The target is the hemerythrin-like metal-binding protein of Sulfurimonas gotlandica.

Target sequence: MDDTHSEFLELLAKIKVCEDADFLPLFKKIIEHTRGHFSLEEGIMEKYNFNEAQVHIDEHKRLLGEMEYFYTNALKLPVFGESYIKYYAYDKFKDHIVTLDTQLATYLKDNNISI

Starting antibody Fv, numbered sequentially along each chain: VH: QVQLVQSGAEVKKPGSSVKVSCKASGGSIRGSVISWVRQAPGQGLEWMGWILLLLRLLNYAQKFQGRVIITADESSNTAYMELNSLKSEDTAVYYCAKTPSANPGDLIEVMGMPFDIWGQGTMVTVSS VL: DIVLTQTPLSLPVSLGDQASISCRSSQSVVFSNGSSYVHWYLQKPGQSPKLLIYKVSNRYSGVPDRFSGSGSGTDFTLKISRVEAEDLGVYFCSQGSQGPDITFGAGTKLELK

In silico complex, binder last:
């Protein structure tokens, strides 16, 4: 979990400074990595009957849809993807990860679940 | 309620430039799409471009690409539109208009939302 | 590019009439989240446009319930159930569903017979 989060945030940091030719391929890779990461989190939430699971699943869907929107528009206007990644995406996903980890950890403790 | 107040009417010669300001009060422009829309006498509305300060993102209509410069200053809560190489067909009322502010988790919604607040308009007349 | 075609361009009415204005898009304006970001504005002479209806059917704050919007896909309609004098002016539809560009229809002038 923490290693997957660190790897993901490192990819987001990497794309912020990448060469122009690498941006779109890297953005697409980040979207697929995000999809896999969210699927893993949803599996953990389901396994342990996390009481806020649906709220987070809905947020995952909204965030993926947002990334896909900015990727699609970056095909025509590269700055659209660059600005999204540089000024918004890193902090947004970092905040999501911190929030989920805190809420999940609290839930597991309150329900005496060890992992 | 947010209000948008624009700079006053201008008379310009062909080949010159104009810069129109749009000052917001009653709320920050940072999380809103601020658009510029013009209307030639007796004509419809023509979108020119927008700025979203939250993303430091600009988008220009293809027709105006290369002639229009849209900027904004968060500290003065003011947006600007500069149109260069003016022609007589640029004679129009120029409006600024804004969307509702972004919810941090709903950026797509802000980009598609309507202009709920409009400035009073700035008449720009281009004549020789 | 998306084109919005409004019909009619001029709509003469008597006060108390029902009025109906069409906005047709050259391509689908249904966004990936299922929403259509189609909006309606009224511009009275010498005034800025004012928002009436947003996202197809939602009345903006302060807009009378005699205004209603409907539609899906490519076809959208604004209706006024009983036209009053303050409703006269030019109505514009707009879209922001596809891509970052904004599109306006050409306008429909609602005027007395």
């Amino acid at each position: 979990m923490d290693d997957t989060h660190s790897e993901f945030l490192e990819l987001l940091a990497k794309i912020k400074v990448c060469e122009d030719a690498d941006f779109l391929p890297l953005f697409k890779k980040i979207i697929e990595h995000t999809r896999g990461h969210f699927s893993l989190e949803e599996g953990i939430m389901e396994k342990y009957n996390f009481n806020e699971a649906q709220v987070h699943i809905d947020e995952h869907k909204r965030l993926l849809g947002e990334m896909e929107y900015f990727y699609t528009n970056a095909l025509k206007l590269p700055v659209f993807g660059e600005s999204y990644i540089k000024y918004y995406a890193y902090d947004k996903f970092k905040d999501h990860i911190v929030t989920l980890d805190t809420q999940l950890a609290t839930y597991l403790k309150d329900n005496n679940i060890s992992i | 309620q947010v209000q948008l107040v624009q700079s006053g009417a201008e008379v310009k010669k062909p080949g010159s430039s104009v810069k129109v300001s749009c000052k917001a009060s009653g709320g920050s422009i940072r999380g809103s799409v601020i658009s510029w829309v013009r209307q030639a006498p007796g004509q419809g509305l023509e979108w020119m471009g927008w700025i979203l300060l939250l993303l430091r993102l600009l988008n220009y209509a293809q027709k105006f690409q290369g002639r229009v410069i849209i900027t904004a200053d968060e500290s003065s809560n003011t947006a600007y539109m500069e149109l260069n190489s003016l022609k007589s067909e640029d004679t129009a009322v120029y409006y600024c208009a804004k969307t509702p502010s972004a919810n941090p988790g709903d950026l797509i919604e802000v980009m598609g939302m309507p202009f709920d607040i409009w400035g009073q308009g700035t008449m720009v007349t281009v004549s020789s | 590019d998306i084109v919005l075609t409004q019909t009619p361009l001029s709509l003469p009415v008597s006060l108390g009439d029902q009025a109906s204005i069409s906005c047709r898009s050259s391509q689908s304006v249904v966004f990936s989240n299922g929403s259509s970001y189609v909006h309606w504005y009224l511009q009275k002479p010498g005034q800025s446009p004012k928002l009436l209806i947003y996202k197809v059917s939602n009345r903006y704050s302060g807009v009378p319930d005699r205004f209603s919007g409907s539609g899906s896909g490519t076809d959208f309609t604004l209706k006024i159930s009983r036209v009053e004098a303050e409703d006269l002016g030019v109505y514009f539809c707009s879209q922001g569903s596809q891509g970052p560009d904004i599109t306006f229809g050409a306008g429909t002038k609602l005027e007395l017979k």

All structures here are modeled, so every effect on binding is a prediction and not a measurement.

## VH R56V and M111W

VH R56, in CDR-H2, rests against target Y87, and VH M111, in CDR-H3, against target Y69. The variant is predicted to be a far weaker binder than the starting design, which remains the working design. The model cannot place it reliably. Valine may be too short to reach Y87, or tryptophan too bulky beside Y69.

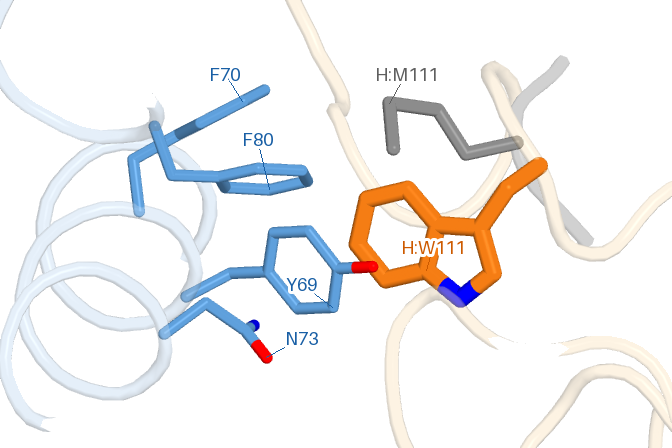
VH M111W overlaid on the earlier pose near target Y69, F70, N73 and F80, with the old side chain gray, the new one orange and target residues blue. Here and below, any dashes link polar atoms that lie close in one sampled model; only those that persist from model to model count as bonds in the text.

## VH I108L and G112L

VH I108 touches target G65, E66 and Y69, while VH G112 has no lasting contact. Set against the working design, the variant is predicted to bind better, and both mutations carry forward. VH L108 keeps E66 and Y69, and VH L112 adds a contact with Y69, although VH L107 loses its backbone hydrogen bond to E66. More nonpolar cover for the tyrosine ring plausibly outweighs that loss.

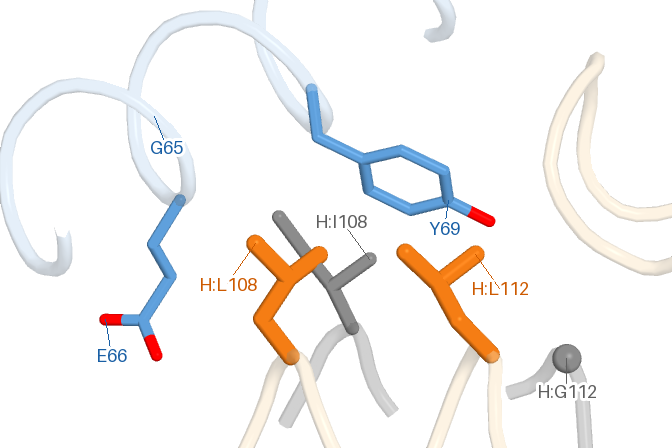
VH I108L and G112L beside target G65, E66 and Y69.

## VH W50R and P104M, VL G99H

VH W50 lies against target F80, VH P104 has no regular partner, and VL G99 grazes target Y69 and N73. Predicted binding deteriorates sharply, and the mutations are dropped. No dependable pose emerges. Trading an aromatic ring for a charge beside F80 is a likely cost, though the other mutations may contribute.

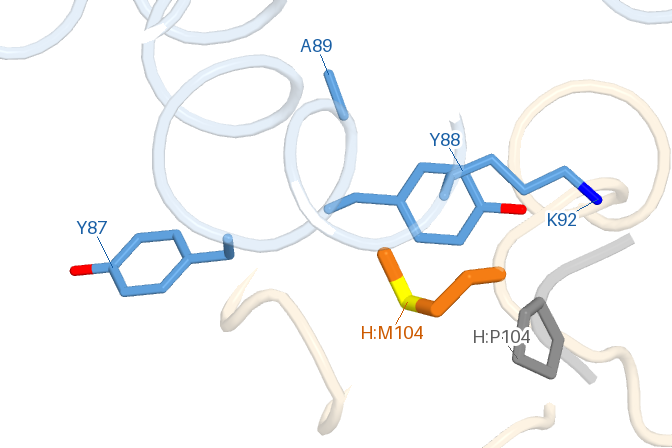
VH P104M overlaid on the earlier pose near target Y87, Y88, A89 and K92.

## VH P100R and P104G

Neither of these CDR-H3 prolines holds a contact with the target. By the model's reckoning, the variant is a stronger binder, and it becomes the working design. The new residues make no lasting contacts either, but VH L107 regains its backbone hydrogen bond to target E66. Removing the prolines may let the loop settle more favorably.

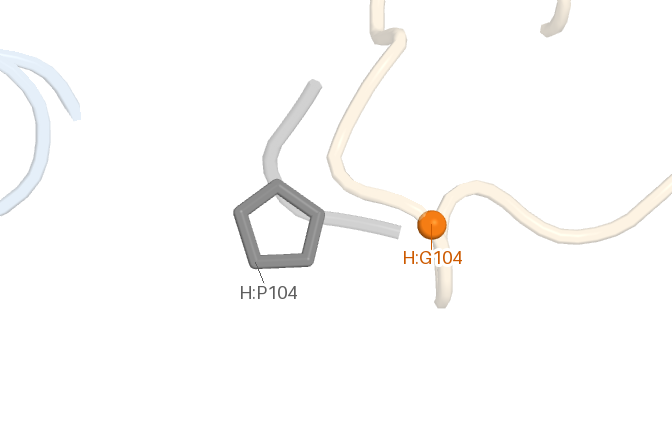
VH P104G, with the old binder overlaid on the new pose and no target residue close enough to draw.

## VH A102E and D116P, VL P100A

VH A102 and D116 do not engage the target, whereas VL P100, in CDR-L3, touches target N73 and F80. The variant is predicted to be about level with the working design and is not adopted. VH E102 hydrogen-bonds to target Y88, and VL A100 forms a backbone hydrogen bond to N73 while keeping F80. VH P116 contacts nothing. The added bonds may only repay the cost of stripping water from polar groups.

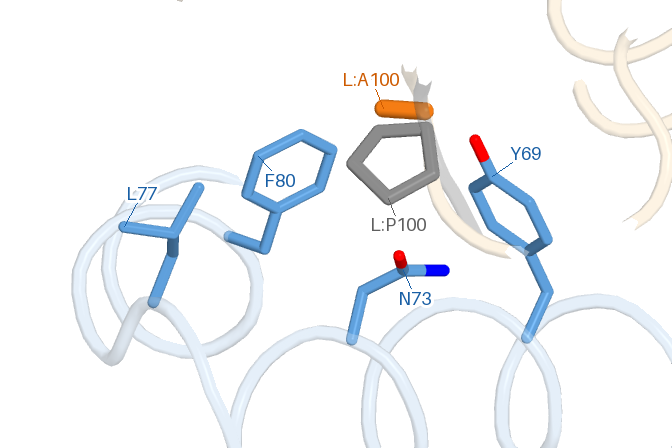
VL P100A among target Y69, N73, L77 and F80.

## VH L55I, L57G and M111H

VH L55 meets target F70 and Y88, VH L57 meets V79 and F80, and VH M111 meets Y69 and F70. Compared with the working design, predicted binding is far inferior, and the variant is discarded. Its placement is too uncertain to read contacts from. Reshaping one hydrophobic side chain, deleting another and making a third more polar probably erodes the fit to the aromatic surface.

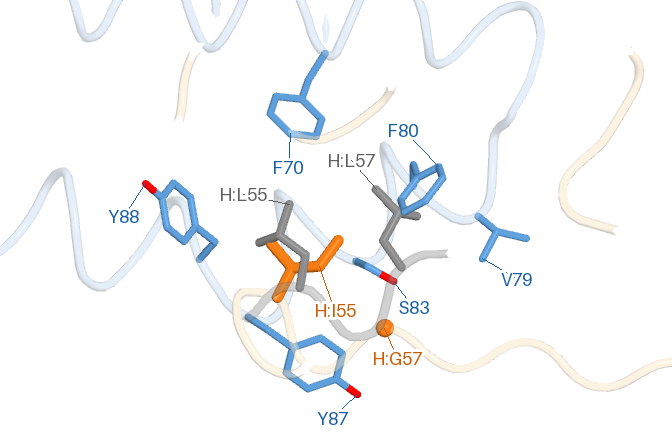
VH L55I and L57G near target F70, V79, F80, S83, Y87 and Y88.

## VH R56S, L57Y and L107K

VH R56 touches target Y87, and VH L57 touches V79 and F80. VH L107 nestles among target E66, F70, Y84 and Y88, with its backbone bonded to E66. Computed binding falls steeply, so the working design stands. The model finds no convincing arrangement. Lysine would put a charge among aromatic rings, a plausible penalty that cannot be separated from the CDR-H2 changes.

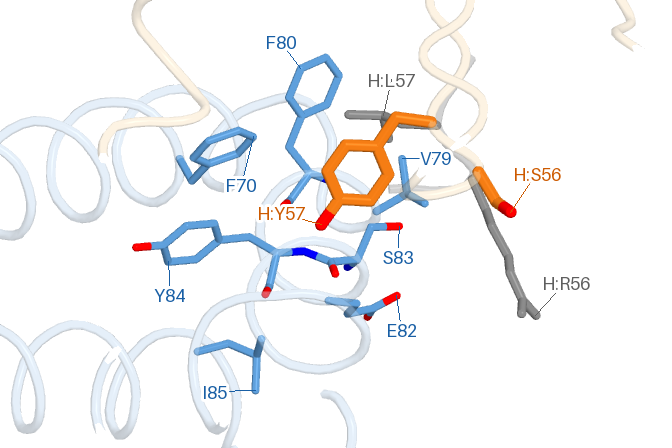
VH L57Y and R56S overlaid on the earlier pose near target F70, V79, F80, S83 and Y84.

## VH M113G, VL S35N and P100A

VH M113 and VL S35 have no lasting target partners, and VL P100 touches target N73 and F80. The model rates this variant a stronger binder, and all three mutations carry forward. VL A100 again bonds to N73 through its backbone, which unlike proline's has an NH to donate. VL F31 gains target G65, while VH L108 loses E66. VH G113 and VL N35 make no contacts but may adjust their loops. Since VL P100A also appeared in a neutral variant, it cannot take sole credit.

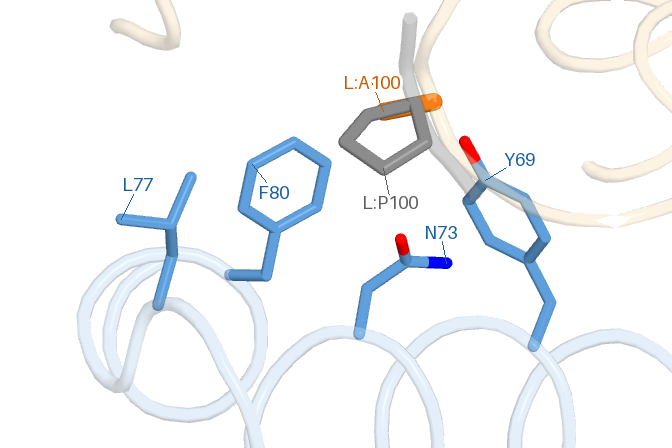
VL P100A beside target Y69, N73, L77 and F80.

## VH V110A and D116P, VL S97D

None of the original residues contacts the target consistently. The variant is predicted to be a weaker binder and is set aside. VL D97 only brushes target Y69, but neighboring contacts shift. VL Q98 gains a backbone hydrogen bond to Y69, and VH L55 and M111 gain S83 and F80 respectively. Meanwhile VH L112 loses Y69, and both VH L108 and VL F31 lose G65. Loosening that nonpolar cover may cost more than the gains return.

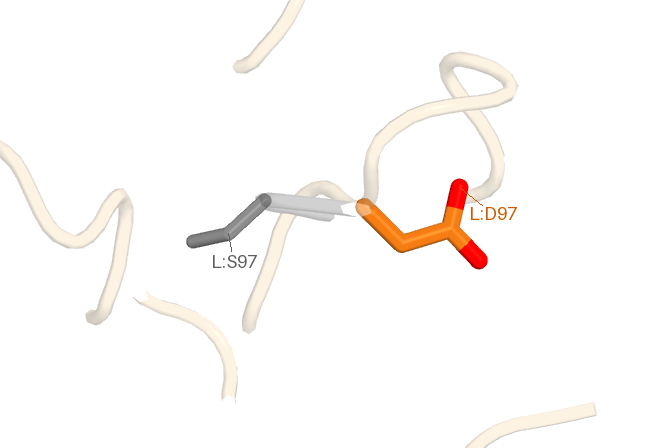
VL S97D, with no target residue close enough to draw.

## VH D106Q, VL G99L

VH D106 lies against target R62, close to the like-charged E66, and VL G99 skims target Y69 and N73. Against the working design, modeled binding is inferior, and neither mutation is kept. VH Q106 still touches R62, VL L99 adds no real contact, and VH L108 loses target G65. Neutralizing the aspartate removes repulsion from E66, but perhaps also a useful attraction to R62.

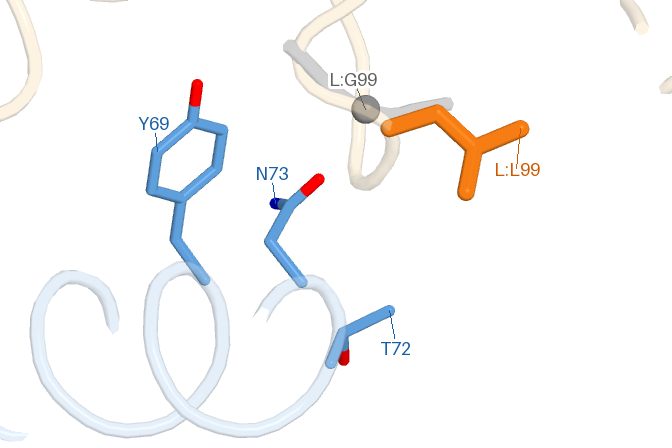
VL G99L near target Y69, T72 and N73.

## VH L55F, L107I and L112I

VH L55 contacts target F70, Y87 and Y88, with a backbone hydrogen bond to S83. VH L107 occupies its site among E66, F70, Y84 and Y88, and VH L112 touches Y69. Predicted binding declines, leaving the working design unchanged. VH F55 adds contact with S83 and Y84 but gives up Y87, and VH L54 loses Y88. VH I107 loses Y84 and the bond to E66, while VH I112 keeps Y69. All three replacements are hydrophobic, which suggests that shape matters too.

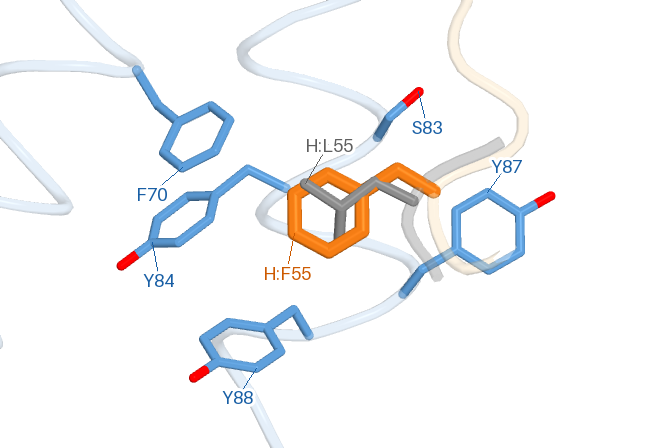
VH L55F among target F70, S83, Y84, Y87 and Y88.

## VH W50F, R56L and L57F

VH W50 touches target F80, VH R56 both lies against and hydrogen-bonds to Y87, and VH L57 touches V79, F80 and S83. By the model's estimate, the variant is a far weaker binder, and it is dropped. VH F50 keeps F80, but VH L56 no longer engages the target. VH F57 trades V79 for F70, which VH L55 loses. Losing the hold on Y87 is a plausible cause, as every variant replacing VH R56 fares very poorly, though always alongside other mutations.

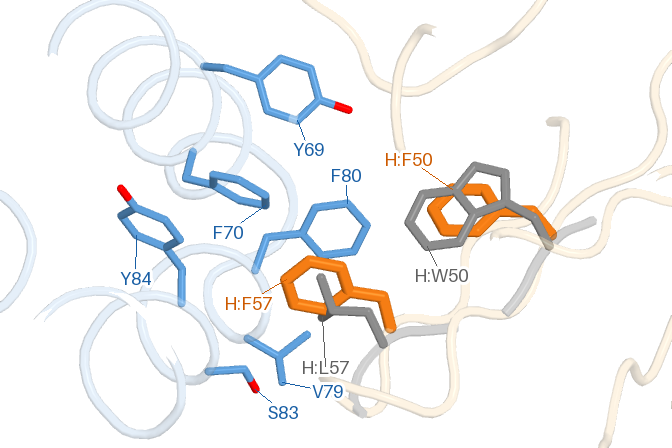
VH L57F and W50F near target Y69, F70, V79, F80, S83 and Y84.

## VH L55R and D106E

VH L55 sits among target F70, Y87 and Y88 and bonds to S83, while VH D106 touches R62. The variant is expected to bind far more weakly and is not retained. No trustworthy complex is modeled. Arginine in the leucine's aromatic surroundings seems a likelier problem than lengthening the acidic side chain.

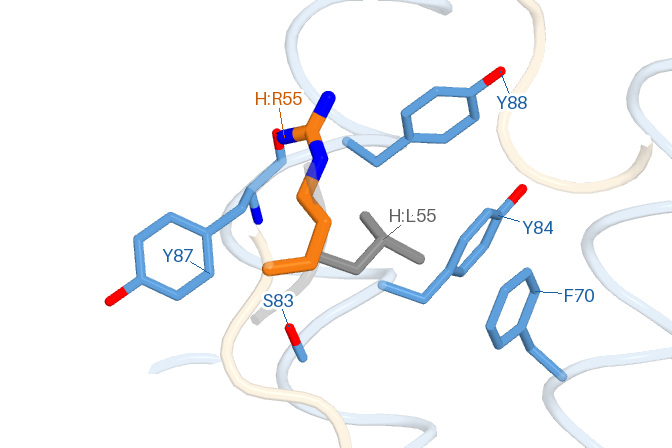
VH L55R near target F70, S83, Y84, Y87 and Y88.

## VH D106E and L108R

VH D106 adjoins target R62, and VH L108 covers G65 and Y69. Set beside the working design, the variant has inferior predicted binding and is discarded. VH E106 now touches the like-charged E66 as well as R62, and VH R108 keeps the leucine's partners. VH M111 gains target F80, but VH L57 loses S83, VL F31 loses G65, and VL S32 loses its hydrogen bond to E68. Charge repulsion and a disturbed CDR-L1 could both contribute.

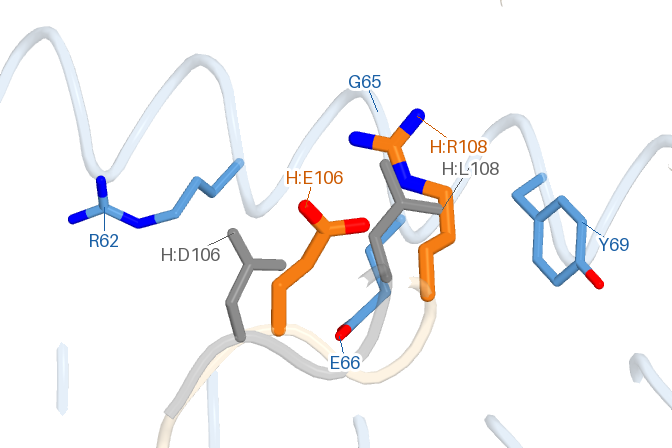
VH L108R and D106E beside target R62, G65, E66 and Y69.

## VH L57M, G105A and D106E

VH L57 contacts target V79, F80 and S83, VH G105 lightly touches Y88 and K92, and VH D106 meets R62. Modeled binding worsens, and the working design stays. VH E106 forms salt bridges with R62 and K92, yet VH A105 loses the glycine's light contacts and VH M57 swaps V79 for F70. VH L107 loses its bond to E66, and VH L108 shifts from G65 to E66. Exposed salt bridges may be too weak to offset this rearrangement.

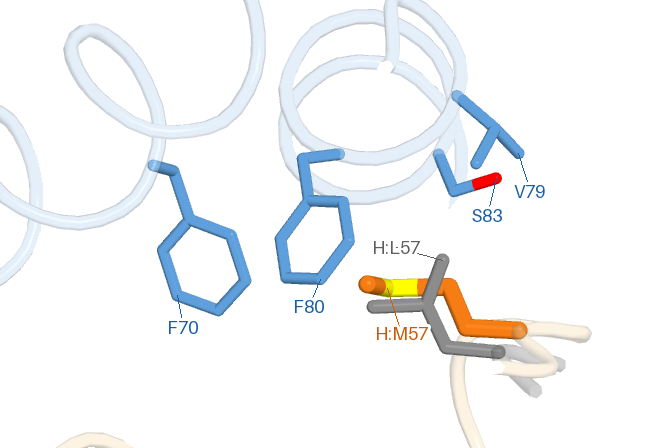
VH L57M near target F70, V79, F80 and S83.

## VH N59S and D106S

VH N59 touches target F80, and VH D106 touches R62 near E66. In the model's assessment, the variant is a weaker binder, and it is not adopted. VH S59 falls short of F80, while VH S106 keeps R62 without the charge. VH L55 and L108 gain S83 and E66 respectively, which apparently does not compensate.

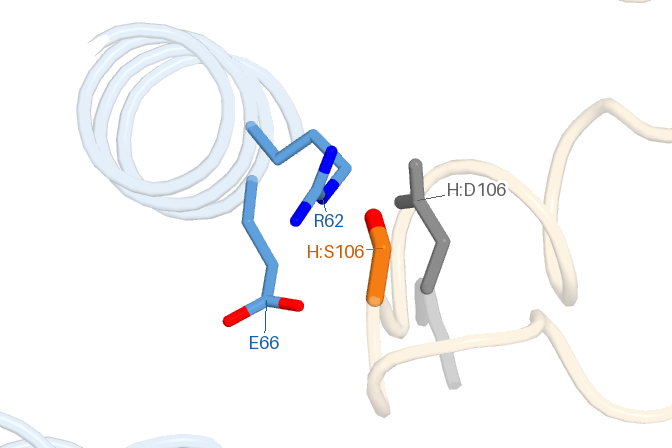
VH D106S beside target R62 and E66.

## The resulting design and the target's preferences

The best design overall carries VH P100R, P104G, I108L, G112L and M113G with VL S35N and P100A. It is predicted to bind far better than the start, with moderate confidence in the modeled interface.

Final sequence: VH: QVQLVQSGAEVKKPGSSVKVSCKASGGSIRGSVISWVRQAPGQGLEWMGWILLLLRLLNYAQKFQGRVIITADESSNTAYMELNSLKSEDTAVYYCAKTRSANGGDLLEVMLGPFDIWGQGTMVTVSS VL: DIVLTQTPLSLPVSLGDQASISCRSSQSVVFSNGNSYVHWYLQKPGQSPKLLIYKVSNRYSGVPDRFSGSGSGTDFTLKISRVEAEDLGVYFCSQGSQGADITFGAGTKLELK

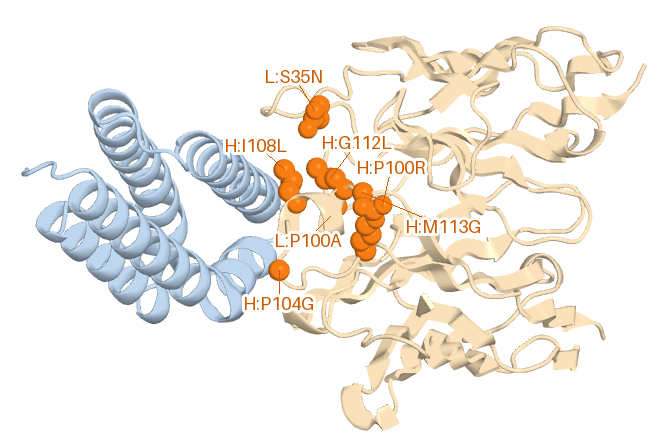
The whole final complex, with the target pale blue, the binder pale orange and side chains that differ from the start as orange spheres.

The predictions favor close nonpolar coverage of the target's helical, aromatic face. Leucines at VH 55 and 107 fit around target F70 and Y88, with backbone hydrogen bonds to S83 and E66 respectively. VH L108, M111 and L112 join VL F31 around target Y69, while VH W50, L57 and N59 and VL A100 surround F80. Polar support comes from VH R56 at target Y87, VL S32 at E68 and the VL A100 backbone at N73. Aspartate is favored at VH 106 despite nearby E66, since variants with glutamine, glutamate or serine all do worse.

Because mutations came in groups, these preferences are inferences. They argue against putting charges at VH 50, 55, 107 or 108, replacing VH R56, resizing VH L57, or adding polar bonds at the expense of existing fit. They leave room for changes that may relax CDR-H3 at positions that do not touch the target.